The binder covers a patch of TsaE, a tRNA threonylcarbamoyladenosine biosynthesis protein from Bacillales. The patch combines a loop bearing a phenylalanine, the adjoining strand, and a nearby helical stretch rich in glutamate. All structures and outcomes here are computed, and none comes from an assay.

Target sequence: MVELTFDSKSVEDTNRLAEQVARIVQPGDVLALKGDLGAGKTTFTQAFARALGVQERVNSPTFTLIKEYRGRIPLYHMDLYRLNGEEEAAALGLEEYFDGEGVCIVEWADRLGEALPKDVVHITMEETSPHTRRIRVWGTDGPGCDRVKELLEA

Starting binder sequence: SNMSMFELKVRYDELKAMAKAAYLILVELEDEYEEAKAEGDKEEMEELREEADAVQERISKIAEQIKEVKEQMKEKAEAAQ

The predicted pose of the binder on its target:
Amino acid sequence: MVELTFDSKSVEDTNRLAEQVARIVQPGDVLALKGDLGAGKTTFTQAFARALGVQERVNSPTFTLIKEYRGRIPLYHMDLYRLNGEEEAAALGLEEYFDGEGVCIVEWADRLGEALPKDVVHITMEETSPHTRRIRVWGTDGPGCDRVKELLEA
Amino acid sequence: SNMSMFELKVRYDELKAMAKAAYLILVELEDEYEEAKAEGDKEEMEELREEADAVQERISKIAEQIKEVKEQMKEKAEAAQ
């Protein structure tokens, strides 16, 4: 396991981390984003998308679970809050996105259970005060681990 | 009915195709909802939400059938060991 811990004191700090992550991701990478409401997930996601060159505003879908965007590589934003189990994930073909040539950013990834790949980059955001966040970026195997090592060397 | 592994695989593929087709309807409803929202058309937004709820119920039923097919495939594979 390789881990980076980042203490964010502002939206600008969170944006900066998201930009650093965007510079090192490669096609096929999966980012599993976890945190309570208000922990900064939307802020991170929007900054990450902008850093990839996505020109549209990235918003959580109302009916669907996935929105596709075009940046320097395809971006697949998944908000799985409403996902009803692994069988719905299979029905919707979510694994095709994980195996694709874009980068996935996945909110509420715990809803996937065993359908979540093992080699993802994990990003956990915890609110430590109204204006501060602790952000942990870690990986255990393969690309997930390699990306975190690249962040630590930056 | 006691389906073969081949018949179960075919049924599984059919269910996935049905779910994908239903999901594409949600994608279209999402686009229409965003347009209605930009226009401030609250009546259309409510109608689109009702349609989306019906489509989501269909997807959930298909997912249940996929679960049943996968369980039967597992049982048949275990029986063949």

The starting design, which meets the patch with two helices, is the first lead. Residues belong to the binder unless marked as the target's.

## Candidate 1

What happens with phenylalanine in place of Tyr33 and methionine in place of Ala52? The pair is predicted to destabilize the complex severely, and no reliable binding pose emerges. Both original residues rest against target Phe63. Methionine may crowd that ring, though neither mutation is tested alone.

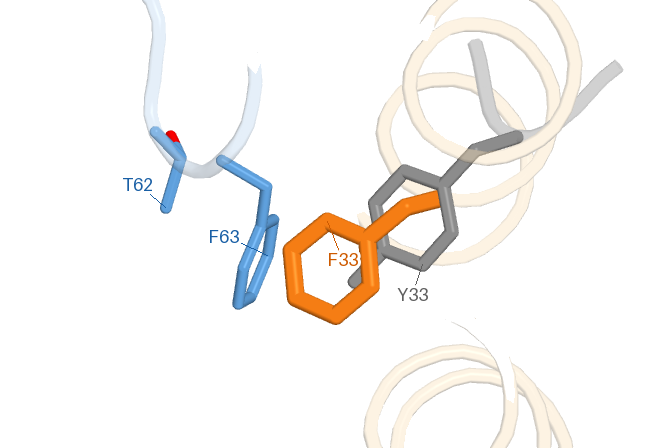
Phenylalanine in place of Tyr33 near target Thr62 and Phe63, with the old side chain gray, the new one orange and target residues blue. These views use one predicted model apiece and draw its polar contacts as dashes; a bond that most other predictions lack is treated as absent in the text.

## Candidate 2

How do glutamate in place of Leu26 and threonine in place of Ala52 fare? Predicted affinity decreases. Glu26 presses closer to target Phe63 and Thr64, and Thr52 still meets the ring, but Leu29 loses it. Polar groups may suit these greasy surroundings poorly.

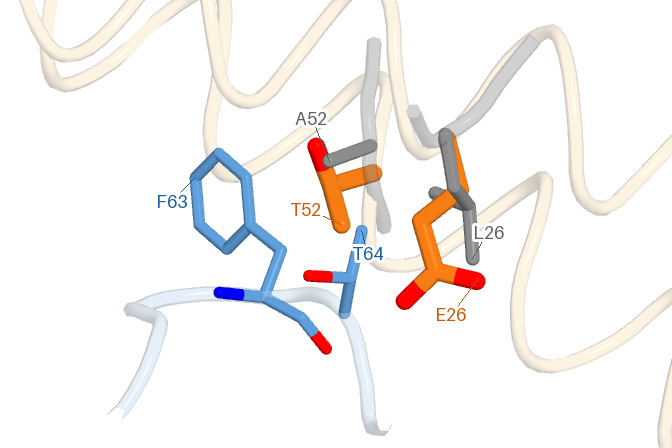
Glutamate in place of Leu26 and threonine in place of Ala52, beside target Phe63 and Thr64.

## Candidate 3

What about tyrosine in place of Ile59 and aspartate in place of Ser60? They are predicted to be very harmful, leaving the binder without a dependable pose. Ile59 lies against target Glu88 and Leu92, where a broad, rigid ring may not fit, while Ser60 only grazes target Asn84.

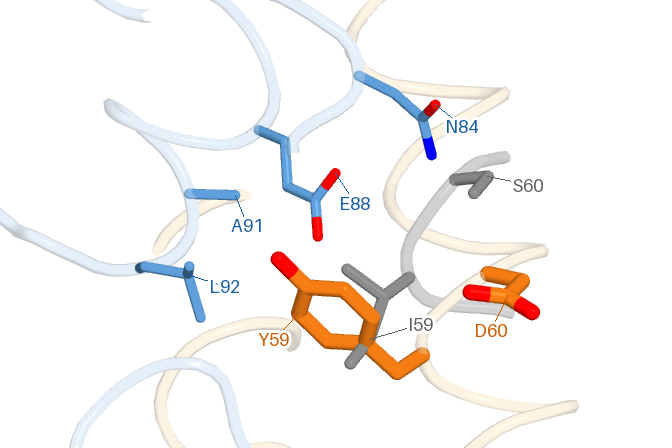
Tyrosine in place of Ile59 and aspartate in place of Ser60, near target Asn84, Glu88 and Leu92.

## Candidate 4

What follows from valine in place of Glu50 and isoleucine in place of Ala63? The pair is predicted to stabilize the complex, and this candidate becomes the current lead. Position 50 stays off the target, while Ile63 puts more hydrocarbon against target Glu87 and Glu88. Lys16 and Lys20 gain contact with target Ala91 and Leu92, respectively, though some other contacts lapse. Closer packing may explain the gain.

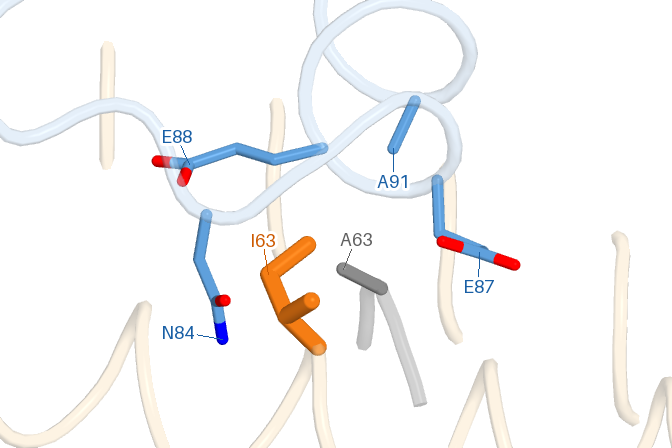
Isoleucine in place of Ala63, with target Asn84, Glu87, Glu88 and Ala91.

## Candidate 5

How do phenylalanine in place of Tyr33 and aspartate in place of Glu34 compare with the current lead? They are predicted to be harmless but bring no gain, so neither is kept. Phe33 still covers target Thr62 and Phe63, and Asp34 preserves the salt bridge to target Lys67. The hydroxyl seems dispensable, which points to methionine as the problem in candidate 1.

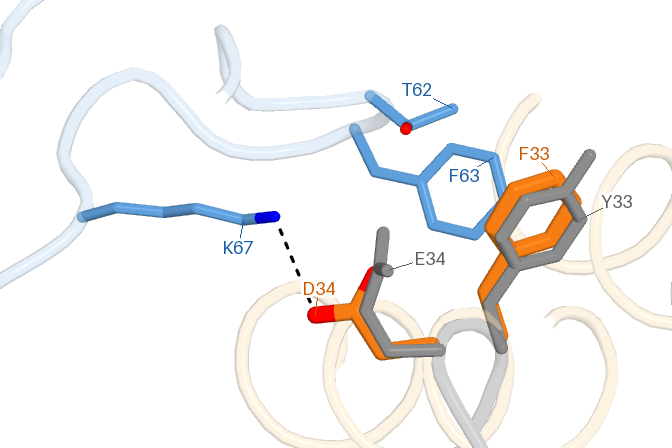
Phenylalanine in place of Tyr33 and aspartate in place of Glu34, with target Thr62, Phe63 and Lys67.

## Candidate 6

What is the effect of lysine in place of Ile59 and isoleucine in place of Lys70? Predicted affinity increases, and both join the current lead. Two marginal contacts become firm: Lys59 forms a salt bridge with target Glu88, and Ile70 settles against target Glu87. Either charge pairing or added packing could be responsible.

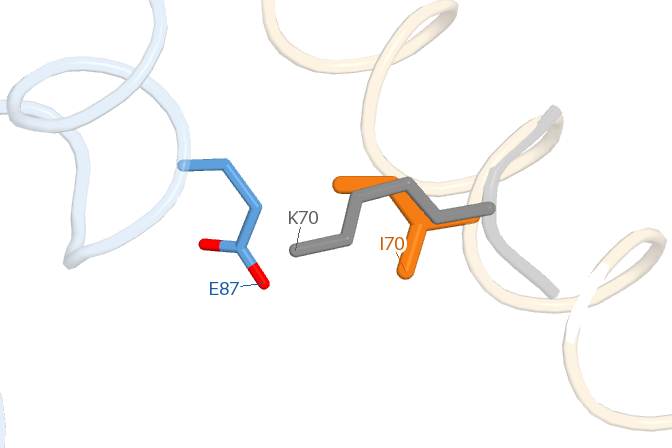
Isoleucine in place of Lys70, beside target Glu87.

## Candidate 7

What comes of isoleucine in place of both Ala19 and Leu29, leucine in place of Val27, and alanine in place of Ile63? Predicted affinity holds steady, and the current lead stays. Leu27 and Ile29 maintain contact with target Thr64 and Phe63, respectively. Ala63 gives up target Glu88 while Ile19 reaches it, so loss and gain may cancel.

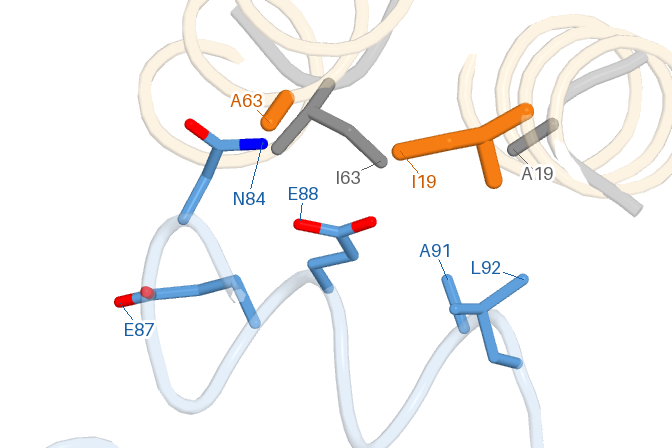
Alanine in place of Ile63 and isoleucine in place of Ala19, near target Asn84, Glu88 and Leu92.

## Candidate 8

How does the binder fare with glutamine in place of Val10 and aspartate in place of Lys37? It is level with the current lead by the score, and both are set aside. Neither position holds a lasting contact with the target before or after, which probably explains the indifference.

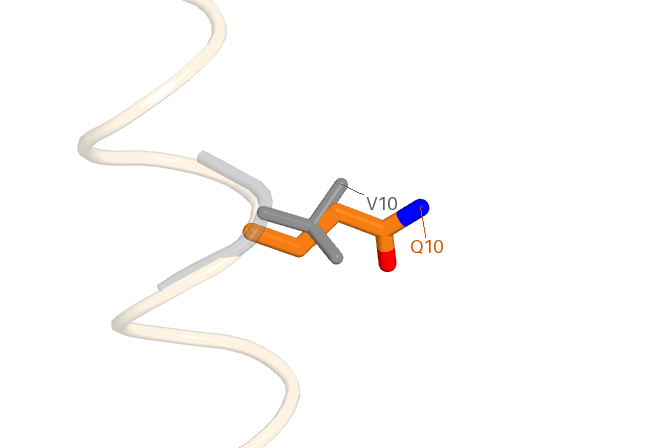
Glutamine in place of Val10, with no target residue near enough to draw.

## Candidate 9

What do asparagine in place of Ser60 and tyrosine in place of Lys67 do? They are predicted to be harmful. Asn60 gains a hydrogen bond to target Asn84. Tyr67 trades the lysine's bond with that residue for bonds to the backbone of target Asn84 and Glu87. These contacts do not explain the decline, though losing a positive charge beside an acidic surface might.

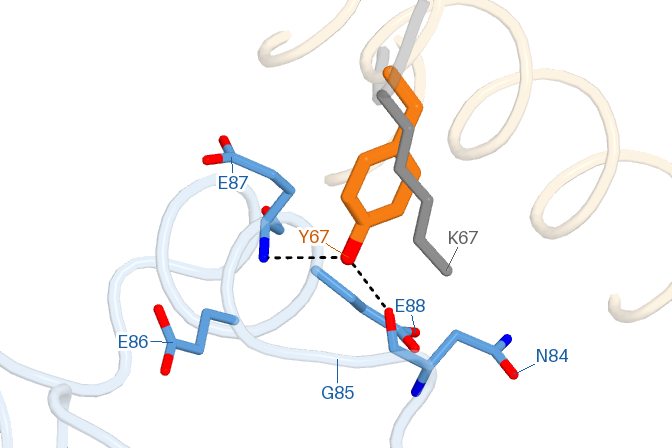
Tyrosine in place of Lys67, along the target stretch from Asn84 to Glu88.

## Candidate 10

What results from phenylalanine in place of Tyr33, isoleucine in place of Gln56, and valine in place of both Ile62 and Glu68? The set is predicted to be harmless, without displacing the current lead. Ile56 cannot make the glutamine's hydrogen bond to the backbone of target Phe63, but Leu26 gains contact with that residue, perhaps compensating. Phe33 packs as before, and both valines stay off the target.

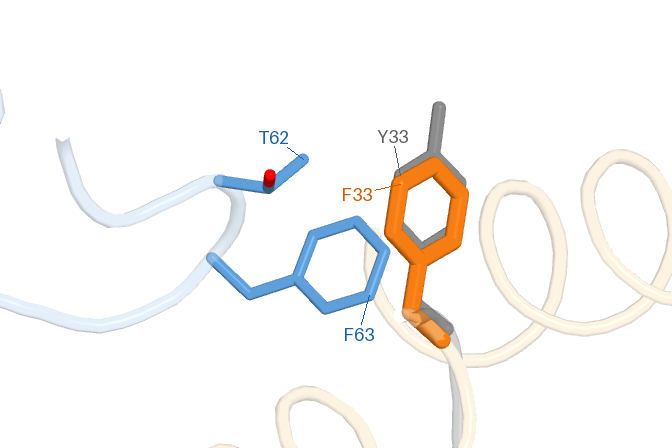
Phenylalanine in place of Tyr33, against target Thr62 and Phe63.

## Candidate 11

What about lysine in place of both Ser60 and Glu64? Predicted affinity is essentially unchanged, so the current lead stands. Both originals only brush target Asn84; Lys60 does likewise and Lys64 loses touch. Neither finds an acidic partner, suggesting that extra positive charge needs the right placement.

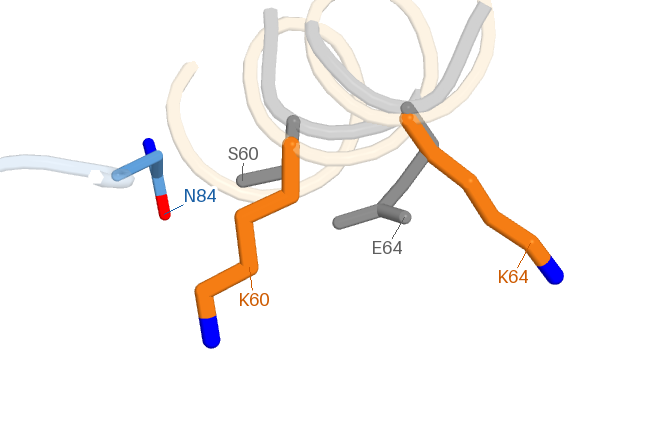
Lysine in place of both Ser60 and Glu64, near target Asn84.

## Candidate 12

How do glutamate in place of Lys20 and methionine in place of Lys67 perform? Predicted affinity decreases sharply. Position 20 loses its hold on target Leu92, Met67 lacks the hydrogen bond to target Asn84, and Ile70 slips off target Glu87. Removing two positive charges and adding a negative one probably suits this acidic region badly.

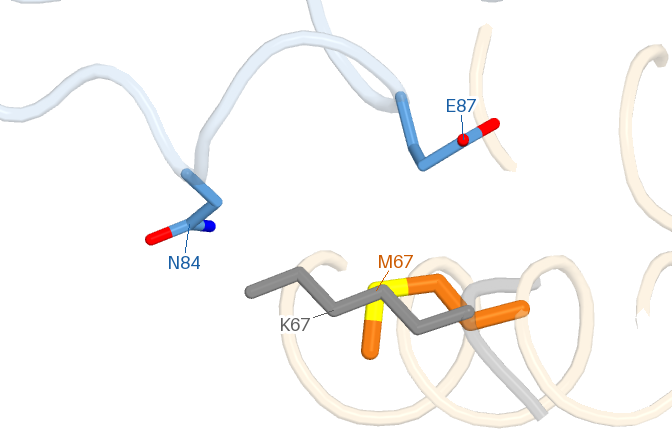
Methionine in place of Lys67, with target Asn84 and Glu87.

## Candidate 13

What happens with alanine in place of Glu30 and leucine in place of Glu64? They are predicted to destabilize the complex. Glu30 hydrogen-bonds to the target backbone from Thr62 to Thr64 and pairs with target Lys67, whereas Ala30 merely touches target Phe63. Position 64 has little contact to lose, so the missing network is the likelier cause.

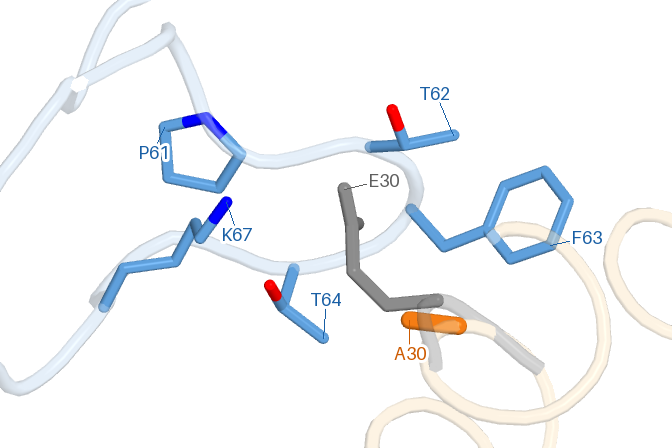
Alanine in place of Glu30, facing target Pro61 to Thr64 and Lys67.

## Candidate 14

What is the result of isoleucine in place of Tyr12, aspartate in place of Glu30, phenylalanine in place of Tyr33 and tyrosine in place of Leu48? This candidate is inferior by the score. Asp30 retains the backbone bonds but no longer reaches target Pro61 or Lys67, suggesting that length matters. Phe33 and Tyr48 largely repeat the old contacts, and Ile12 loses a faint one with target Ala90.

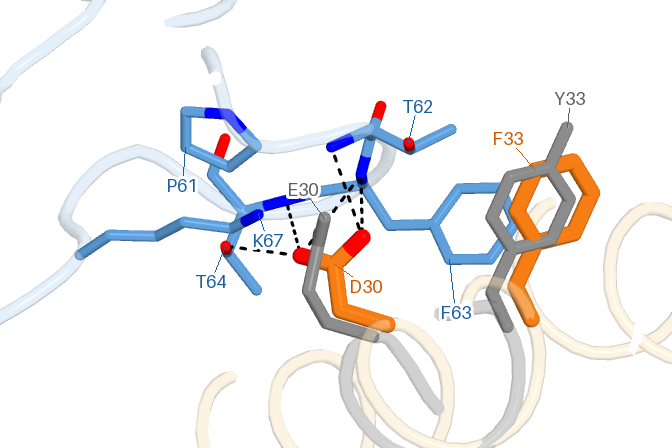
Aspartate in place of Glu30 and phenylalanine in place of Tyr33, with target Pro61 to Thr64 and Lys67.

## Candidate 15

How do isoleucine in place of Leu29 and tryptophan in place of Glu30 fare? They are predicted to be very harmful. Trp30 lies on target Phe63 and Thr64 but makes none of the glutamate's polar bonds. Ile29 leaves target Phe63, and Tyr23 loses its bonds to the backbone of target Leu65 and Ile66. Since candidate 7 tolerates Ile29, the bulky tryptophan is the stronger suspect.

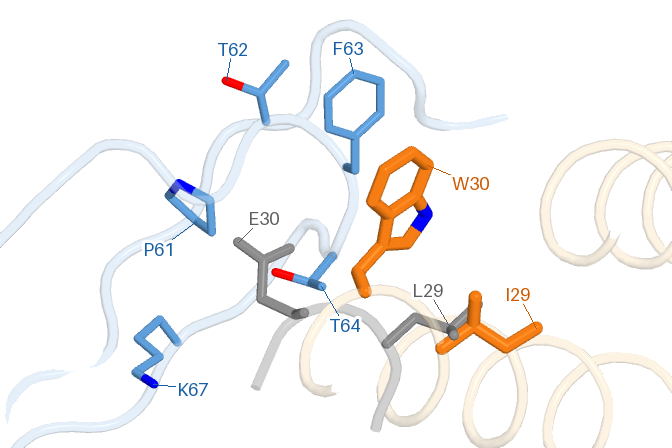
Tryptophan in place of Glu30 and isoleucine in place of Leu29, by target Pro61 to Thr64 and Lys67.

## Candidate 16

What follows from serine in place of Tyr12, tyrosine in place of Leu29, lysine in place of Ala52 and phenylalanine in place of Ile70? Predicted affinity decreases steeply, and the binder has no trustworthy pose. Leu29 and Ala52 both touch target Phe63, so enlarging them may leave it no room, although the other two mutations could contribute.

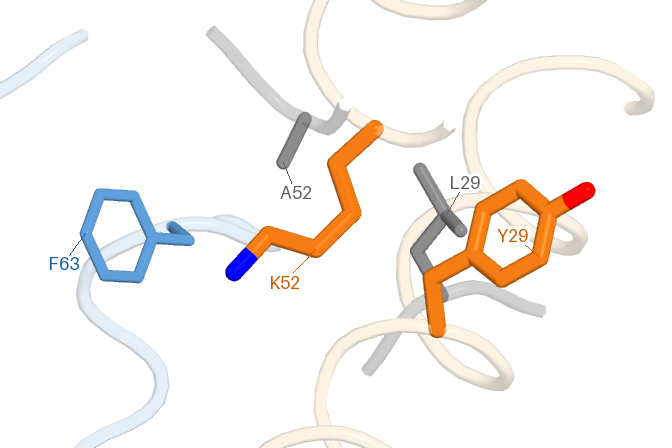
Lysine in place of Ala52 and tyrosine in place of Leu29, around target Phe63.

## Candidate 17

What do asparagine in place of Val27 and phenylalanine in place of Tyr33 bring? The pair is predicted to destabilize the complex. Asn27 swaps packing against target Thr64 for a hydrogen bond, while Tyr23 loses its packing there and Glu30 a bond. Phe33 keeps its contacts and is tolerated elsewhere, so position 27 seems to prefer a nonpolar side chain.

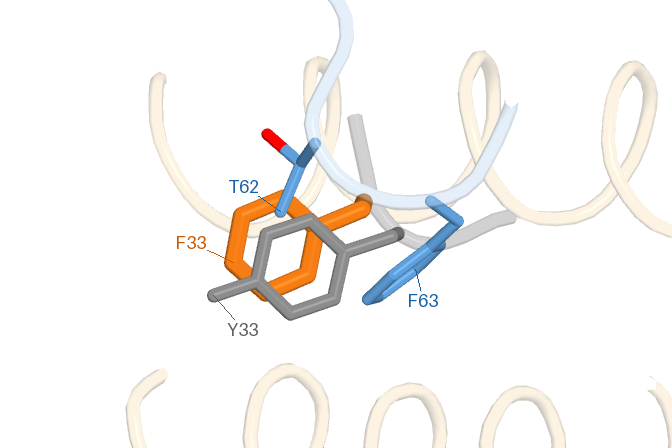
Phenylalanine in place of Tyr33, next to target Thr62 and Phe63.

## Candidate 18

What about asparagine in place of Tyr12 and serine in place of Val27? The result is inferior by the score. Ser27 scarcely reaches target Thr64, again consistent with a need for nonpolar bulk. Asn12 also loses the tyrosine's slight contact with target Ala90, so the cause may be shared.

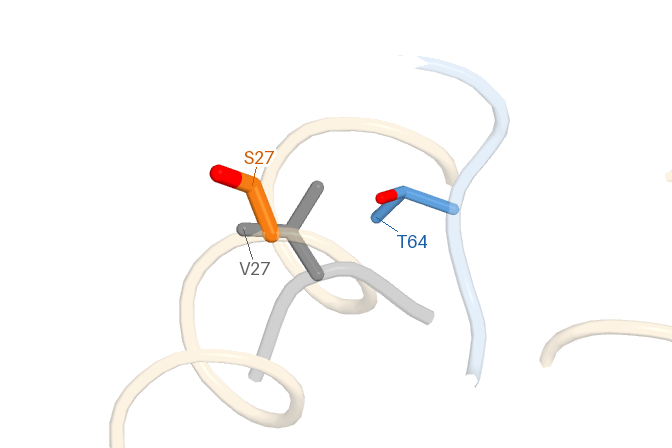
Serine in place of Val27, beside target Thr64.

## Candidate 19

What comes of phenylalanine in place of Tyr33, alanine in place of Asp53, and aspartate in place of both Glu34 and Ser60? Predicted affinity increases, and all four enter the current lead. Phe33 and Asp34 preserve their contacts and were neutral together in candidate 5, which points toward the other two mutations. Asp60 gains a hydrogen bond to target Asn84, despite lying near the like charge of target Glu88. Ala53 makes no steady contact, but may favor the helix or reduce repulsion.

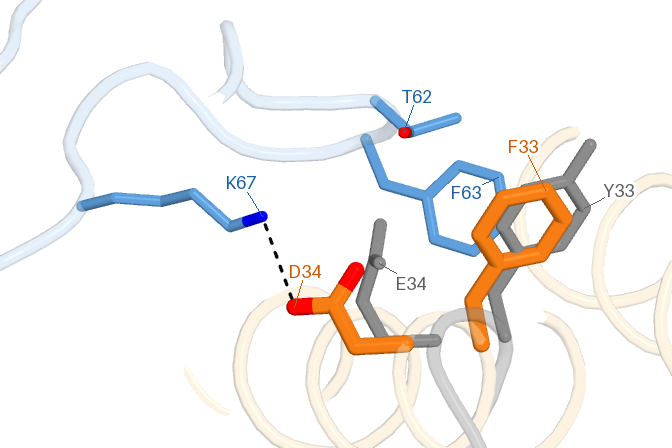
Phenylalanine in place of Tyr33 and aspartate in place of Glu34, facing target Thr62, Phe63 and Lys67.

## What the target favors

Candidate 19 is the best design overall, with a confidently modelled interface and far higher predicted affinity than the start. It accumulates the mutations of candidates 4, 6 and 19.

Final binder sequence: SNMSMFELKVRYDELKAMAKAAYLILVELEDEFDEAKAEGDKEEMEELRVEAAAVQERKDKIIEQIKEVIEQMKEKAEAAQ

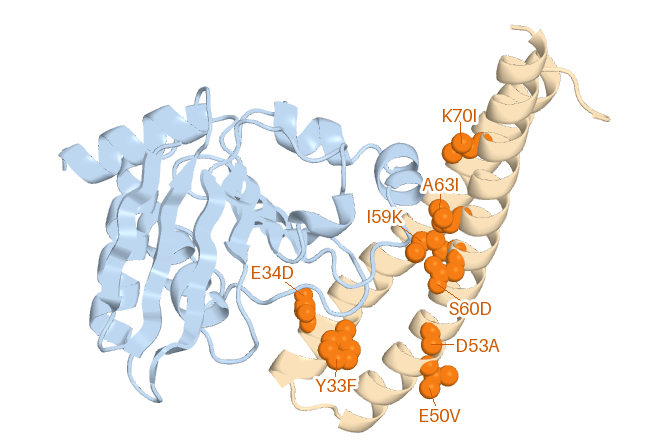
The final complex, with the target pale blue, the binder pale orange and side chains that differ from the start as orange spheres.

At the target's loop, the predictions favor glutamate at position 30, long enough to bond with the backbone and reach target Lys67, supported by either acidic residue at 34. Target Phe63 is best met by an aromatic ring at 33, aliphatic side chains at 29 and 48, and a small alanine at 52. Position 27 suits valine or leucine against target Thr64. Tyr23, never varied, bonds to the target's backbone alongside.

On the acidic side, the predictions favor lysines at 20, 59 and 67, nonpolar packing at 63 and 70, and aspartate at 60 toward target Asn84, although these choices are only tested in combination. They argue against replacing Glu30, enlarging Ala52, making position 27 polar, putting a bulky ring at 59, or stripping the lysines from this face.